Changing a minibinder against a bacterial Hint domain

The target, a bacterial Hedgehog/Intein (Hint) domain-containing protein: MPLQNRVNPFGNLHAVQARGTLLGNRGRLHDADKTIVRAWKTKAWVTCSLEYVDIQRTIFSPDSYSELFFLDEATAFAAGHRPCGSCRNRRYREFKVKWLAANPGLVTGENPSIAAIDRVLHAERTAQSGDKVTFKAAIETLPFGTIIEQDGATFLVGEEELLPWSFYGYSQPPALLPEDGTSVTVLTPASIVRLFQQGFRPEIHETASSASSLHTM

The starting binder, 71 residues long: MKEDELNLEEEDTVLDIQAAQFPLSVFKDEKEFAKFVKKSFKKNGIEVKDSFEEFKKKVMKAYDKYLEEYE

This is the structural model for those sequences.
């Protein structure tokens, strides 16, 4: 039986067979029986590269954080995670510099800590009730890599289409972008949407390619 | 002038090790925590020029500072 550690764009944890491309955590979420008993433990919700994780440990060990798996970086951002300053230091540096540039005035000080950014992200992803925080936006204002919800389904905003999201990737046929002015529910935190609007592009699972593969002989 | 503290990226790294992944309680003592932090810095190409004792002091100062910010 798979553990309940695959994360959807709402940030909810599911027990499915899907294999993720990105590791992350929110602290220790499991008990001694490997049962999920809380949604998060810390406000530092991070992503780490699978290749930087030392696989000497059993997943959901009693004295360690709960390993979470994401389809891709776009999914992890939508769930409210950001690059870890330890496991993904180069991506963390890029994220922090560009996030601050895209979001002037959201944190105080000229060179704030990552903790200040995490407080903003937490308010943008989790309500006091524990429900996902979302907002509405006109579809044409949303940058590449944003994840939205429409009529109970979730989609990645592509260059010229919507890509249906699943734990297994973007394998379903693309959907047409709605008409300009159409209001959609945005799952990606607002400050991260502003980051994407400035040209930051999240890593996307390889199944998102709808174009013909170029095969070099 | 700035010899007694880690820079901000280094402090953020300590915070992410402690708060998000490996809380201090999973290490035998501060020495083992600081050793783990040093290993992470090395993997990330961050050179540690301080003696180990000076480095440990900086790491624990960063840990205390950012721990209070998360409460």
């Amino acid at each position: 039986m798979p553990l309940q550690n695959r994360v959807n764009p709402f940030g909810n944890l599911h027990a499915v067979q899907a294999r993720g491309t990105l590791l992350g955590n929110r602290g220790r979420l499991h008990d001694a029986d490997k049962t999920i008993v809380r949604a998060w433990k810390t406000k530092a919700w991070v992503t780490c590269s699978l290749e930087y994780v030392d696989i000497q440990r059993t997943i959901f060990s009693p004295d360690s954080y709960s390993e979470l798996f994401f389809l891709d970086e776009a999914t992890a951002f939508a769930a409210g995670h950001r690059p870890c300053g330890s496991c993904r230091n180069r991506r963390y540096r890029e994220f922090k510099v560009k996030w601050l540039a895209a979001n002037p005035g959201l944190v105080t000080g000229e060179n704030p800590s990552i903790a200040a950014i995490d407080r903003v992200l937490h308010a943008e992803r989790t309500a006091q009730s524990g429900d996902k925080v979302t907002f509405k936006a006109a579809i044409e204002t949303l940058p590449f890599g944003t994840i939205i919800e429409q009529d109970g389904a979730t989609f990645l905003v592509g260059e010229e289409e919507l890509l249906p999201w699943s734990f297994y990737g973007y394998s379903q046929p693309p959907a047409l972008l709605p008409e300009d002015g159409t209001s959609v529910t945005v799952l990606t935190p607002a400050s991260i949407v502003r980051l994407f609007q400035q040209g930051f592009r999240p890593e996307i699972h390889e199944t998102a390619s709808s174009a013909s593969s170029l095969h070099t002989m | 002038m700035k010899e007694d503290e880690l820079n901000l990226e280094e402090e953020d790294t300590v915070l992410d090790i402690q708060a998000a992944q490996f809380p201090l309680s999973v290490f035998k003592d501060e020495k083992e925590f600081a050793k783990f932090v040093k290993k992470s810095f090395k993997k990330n190409g961050i050179e540690v020029k301080d003696s180990f004792e000076e480095f440990k002091k900086k790491v624990m100062k960063a840990y205390d500072k950012y721990l209070e910010e998360y409460e």

The binder's first helix lies against the target loop from Arg82 to Ser86 and the helices carrying target Tyr92, Lys96, Ile114 and Ala115. Its second and third helices add contacts at the edges. Every structure and outcome here is a computed prediction, with nothing measured in a lab. All changes are in the binder, each applied to the best design so far.

Q: Do Asp16Val and Tyr70His weaken the interaction with the target?

A: Yes, predicted binding is far weaker. In the first helix, binder Asp16 forms a salt bridge with target Arg82 and a hydrogen bond to the Gly85 backbone. In the third, binder Tyr70 rests against target Lys43, Ala44 and Ala115 and hydrogen-bonds to Asp118. The new design cannot be placed reliably, and either change could be responsible. Neither is kept.

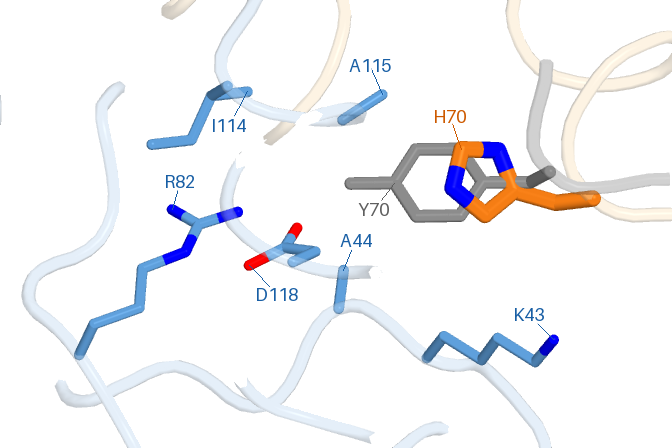
Tyr70His overlaid on the earlier pose, with the old side chain gray, the new one orange and target residues, including Lys43, Ala115 and Asp118, blue. In every panel, a dashed line is a polar contact in that particular model; the text follows the consensus of the predictions, so the two can differ.

Q: I'm worried Leu8Val might wreck binding. Should I be?

A: No, it is predicted to enhance binding greatly. Both side chains touch target Asn111 from the first helix. Elsewhere, binder Asp12 gains a contact with target Ser113, while binder Phe22 leaves target Tyr65. The smaller valine may let the helix settle more snugly. Val8 carries forward.

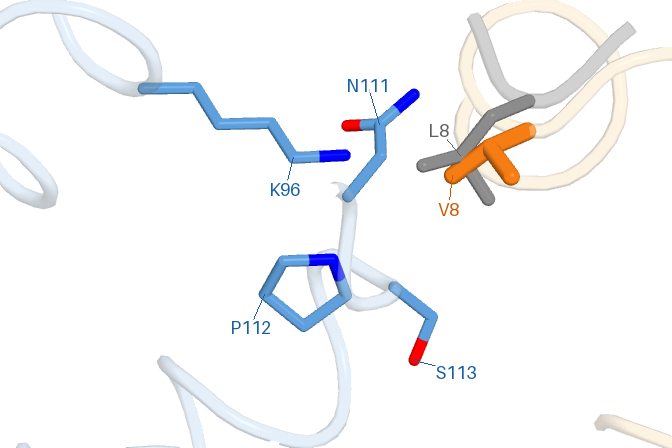
Leu8Val beside target Asn111, Pro112 and Ser113.

Q: Following Asp16Ile, how does the binder compare with the best design so far?

A: It is predicted to bind far worse. No dependable pose emerges, and the change is dropped. Isoleucine can neither pair with target Arg82 nor accept a hydrogen bond from the Gly85 backbone, suggesting that these polar contacts anchor the helix.

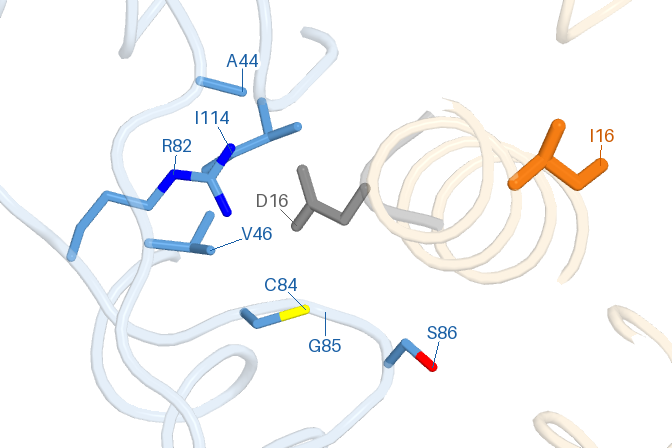
Asp16Ile overlaid on the earlier pose, with target Arg82, Cys84 and Gly85.

Q: Does Ala20Lys weaken the interaction?

A: Yes, the modelled interaction weakens. At the end of the first helix, binder Ala20 touches target Val46, and its backbone hydrogen-bonds to target Asn25. Lysine trades these for packing against target Asn25, Cys48 and Tyr65. Its positive charge may be unwelcome in this arginine-rich site. Alanine stays.

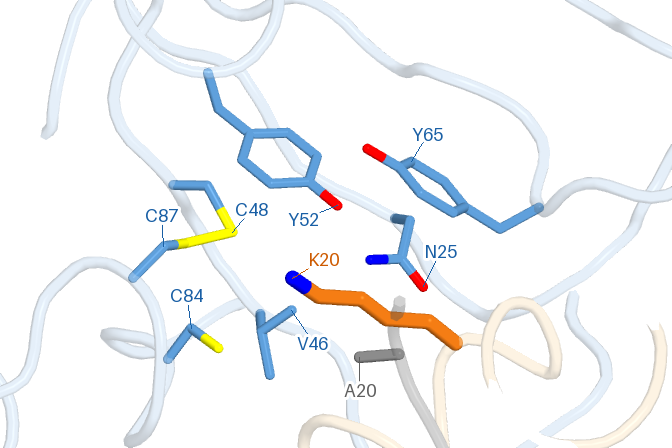
Ala20Lys among target Asn25, Val46, Cys48 and Tyr65.

Q: Should I worry about combining Val8Leu with Asn44Thr?

A: Yes, binding is predicted to worsen sharply. In the second helix, binder Thr44 still touches target Asn89 but lacks asparagine's hydrogen bond to the target Ser86 backbone. Binder Leu8 keeps its contact with target Asn111, but binder Asp12 loses target Ser113, and a new salt bridge from binder Glu9 to target Arg93 fails to compensate. Undoing the helpful valine could explain much of the drop, so threonine's share is unclear. Both are discarded.

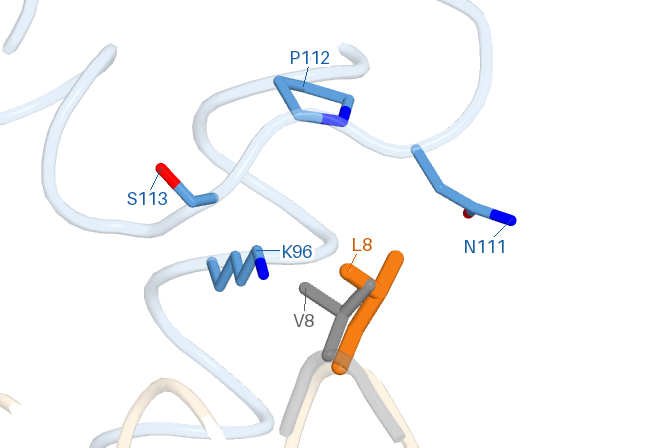
Val8Leu beside target Asn111 and Ser113.

Q: After Gln21Gly and Ser40Ile, how does binding compare?

A: It is predicted to be better. Binder Gln21, in a loop, lies against target Tyr65, which glycine only grazes. In the second helix, binder Ile40 swaps serine's hydrogen bond to target Ser86 for nonpolar contact with target Tyr52. Binder Ala20 also meets that tyrosine, binder Phe22 reaches target Val53, and the backbone bond to target Asn25 shifts from binder Ala20 to Ala19. A more flexible loop may permit this rearrangement, though neither change can be credited alone. Both carry forward.

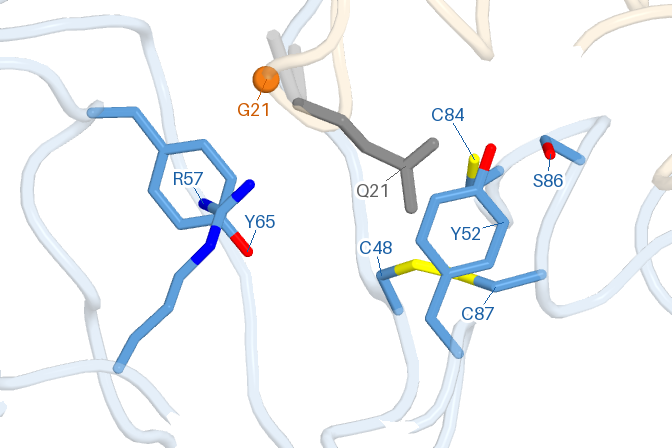
Gln21Gly with target Tyr52, Arg57 and Tyr65.

Q: Do Glu9Phe and Thr13Leu loosen the binder's hold?

A: No, the predicted interaction is essentially unaffected. In the first helix, binder Glu9 hydrogen-bonds to target Asn111, and binder Thr13 to target Asn89 and the Gly85 backbone. In their place, phenylalanine lies against target Tyr92, Arg93 and Val97, and leucine against target Ser86. Added packing may offset the lost bonds. Neither change is kept.

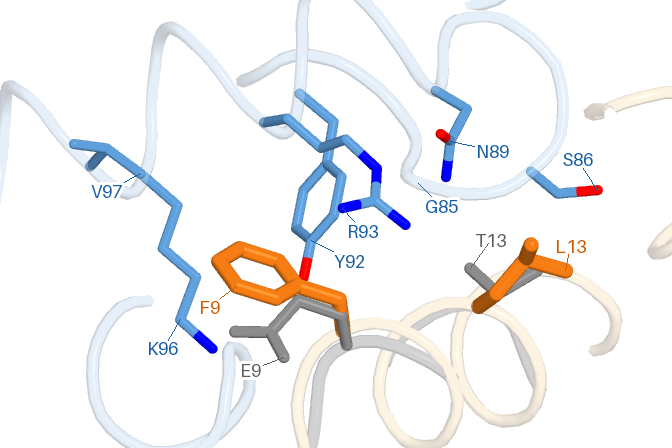
Glu9Phe and Thr13Leu with target Ser86, Tyr92, Arg93 and Val97.

Q: I'm worried Asp12Tyr might spoil binding. Should I be?

A: Yes, binding is expected to be far worse. From the first helix, binder Asp12 forms a salt bridge with target Lys96 and hydrogen-bonds to target Tyr92 and the Ile114 backbone. A bulky, neutral tyrosine probably cannot reproduce that network, and the design finds no convincing placement. Aspartate stays.

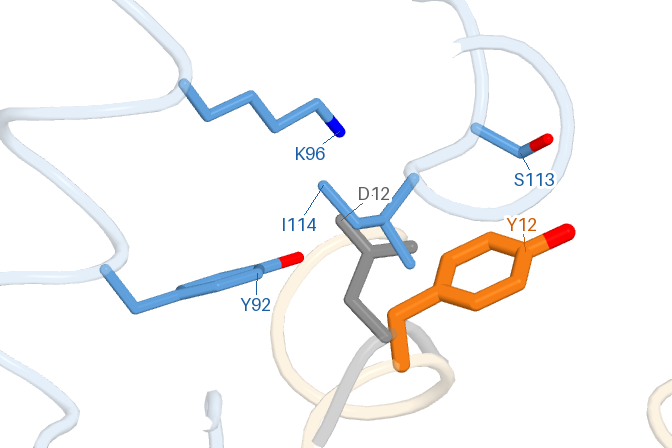
Asp12Tyr with target Tyr92, Lys96, Ser113 and Ile114.

Q: Following Ala20Gln, how does the binder compare with the best design so far?

A: It is predicted to bind comparably. Glutamine keeps alanine's contact with target Tyr52 and adds target Cys48 and Cys84, while binder Phe36 loses target Val53. There seems to be room for a longer, neutral side chain, but little reward. The change is set aside.

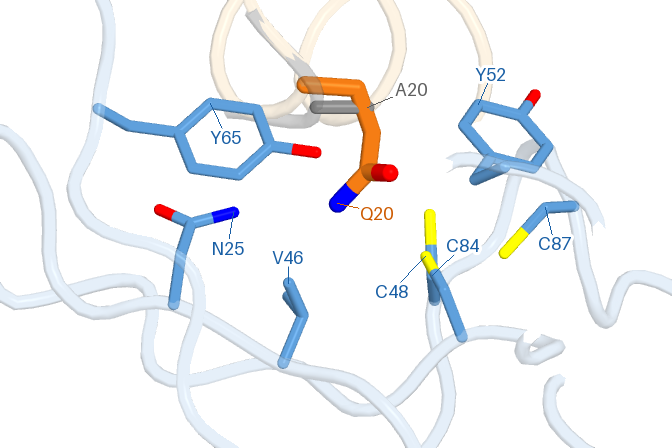
Ala20Gln among target Cys48, Tyr52 and Cys84.

Q: Does Lys43Met weaken the interaction?

A: No, computed binding is about the same. The binder's Lys43, in the second helix, only brushes target Glu51 and Val53. Methionine makes fuller contact with that valine, a reasonable nonpolar pairing that may be too peripheral to matter. Lysine stays.

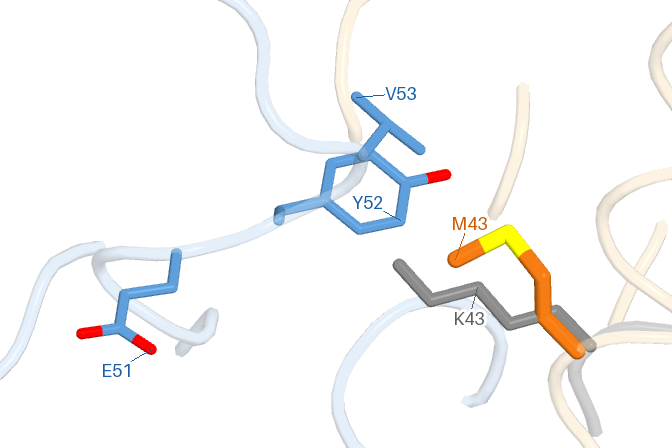
Lys43Met near target Glu51, Tyr52 and Val53.

Q: Should I worry that Leu15Phe and Ala20Asp might wreck binding?

A: No, they are predicted to enhance it. Binder Leu15, in the first helix, hardly reaches target Ile114, whereas phenylalanine rests on target Ala115. Binder Asp20 gives up alanine's packing on target Tyr52 and only skims its neighbors, including target Arg57. Binder Tyr70 gains contact with target Asp118, while binder Phe22, Phe36 and Ile40 leave the target's Tyr52 and Val53 patch. The ring's packing or aspartate's attraction to the arginine may help, but their effects cannot be separated. Both carry forward.

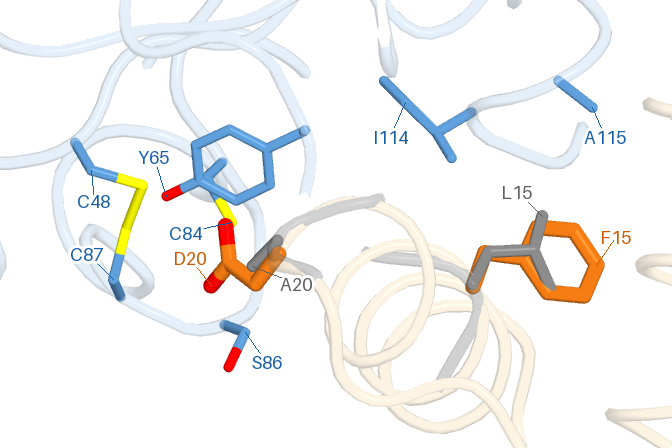
Ala20Asp and Leu15Phe with target Cys48, Tyr65, Ile114 and Ala115.

Q: With Glu9Phe and Asp16Ile, how does binding compare?

A: It is predicted to be far worse. The changes remove binder Glu9's links to target Lys96 and Asn111 and binder Asp16's to target Arg82 and Gly85, and no reliable pose remains. Asp16Ile is the likelier cause, since it is damaging alone, while Glu9Phe is tolerated alongside Thr13Leu. Both are dropped.

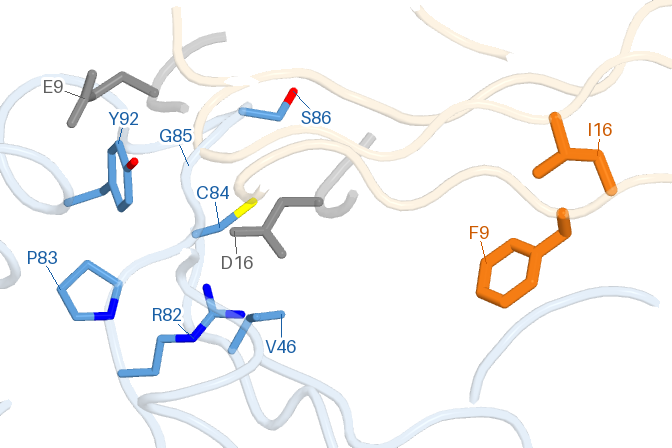
Asp16Ile and Glu9Phe overlaid on the earlier pose, with target Arg82, Gly85 and Tyr92.

Q: Does Asp12Leu weaken the interaction?

A: Yes, predicted binding falls steeply, and the binder's placement becomes uncertain. Leucine is much nearer aspartate's size than tyrosine is, so the shared problem is probably the missing polar bonds to target Tyr92, Lys96 and Ile114. The change is discarded.

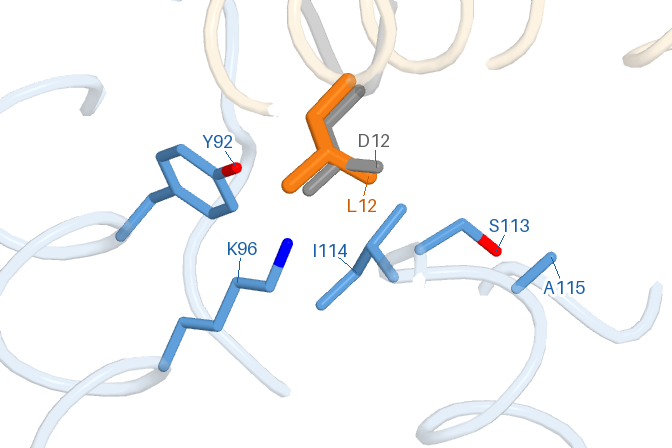
Asp12Leu overlaid on the earlier pose, with target Tyr92, Lys96 and Ile114.

Q: Are Asp16Leu and Ala19Leu cause for worry?

A: Yes, binding is expected to worsen greatly, with no trustworthy pose. Binder Ala19 bonds to target Asn25 through its backbone, which leucine could in principle preserve, though its bulk might interfere. Binder Leu16, like valine and isoleucine, offers target Arg82 no opposite charge, which seems the simpler explanation. Neither is kept.

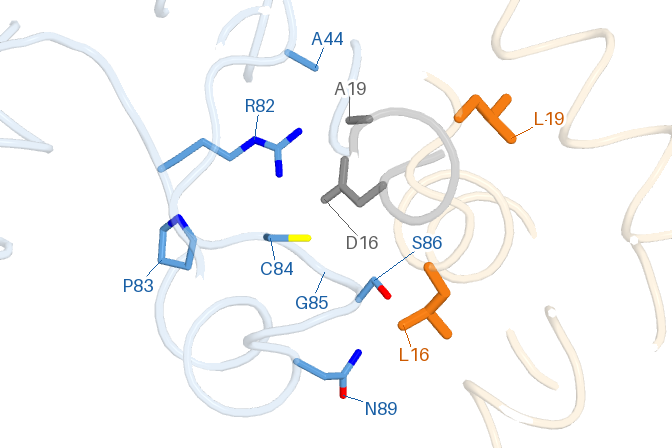
Asp16Leu and Ala19Leu overlaid on the earlier pose, with target Arg82, Cys84 and Gly85.

Q: Following Asp12Val and Asn44Val, how does the binder compare?

A: It is predicted to bind far worse. Binder Val12 still touches target Tyr92 and Ile114, and binder Val44 target Asn89, but the hydrogen bonds at both positions vanish, along with the salt bridge to target Lys96. Binder Thr13 and Phe15 lose contacts too. Packing apparently cannot replace the polar bonds, though each change's share is unknown. Both are dropped.

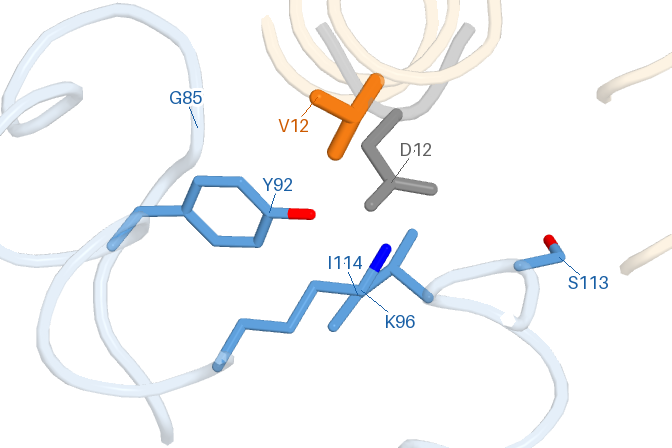
Asp12Val with target Tyr92, Lys96 and Ile114.

The best design overall carries Leu8Val, Leu15Phe, Ala20Asp, Gln21Gly and Ser40Ile. Its interface is modelled with confidence, and its predicted binding is far better than the starting binder's.

Its sequence: MKEDELNVEEEDTVFDIQADGFPLSVFKDEKEFAKFVKKIFKKNGIEVKDSFEEFKKKVMKAYDKYLEEYE

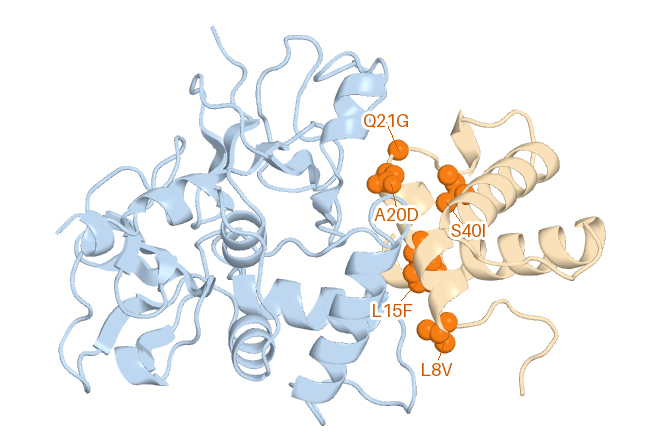
The final complex, with the target pale blue, the binder pale orange and side chains that differ from the start as orange spheres.

Above all, the predictions favor two aspartates on the binder's first helix: Asp12 facing target Tyr92, Lys96 and the Ile114 backbone, and Asp16 facing target Arg82 and the Gly85 backbone. They also strongly prefer valine to leucine at binder position 8. Binder Asn44 and Tyr70 add hydrogen bonds to target Ser86 and Asp118, respectively, though neither is tested alone.

Binder Gly21 with Ile40, and Phe15 with Asp20, are favored as pairs, while binder positions 9 and 13 together, and 43 alone, accept nonpolar side chains without clear gain. The predictions argue against lysine at binder position 20 and, most strongly, against trading Asp12 or Asp16 for a hydrophobic side chain.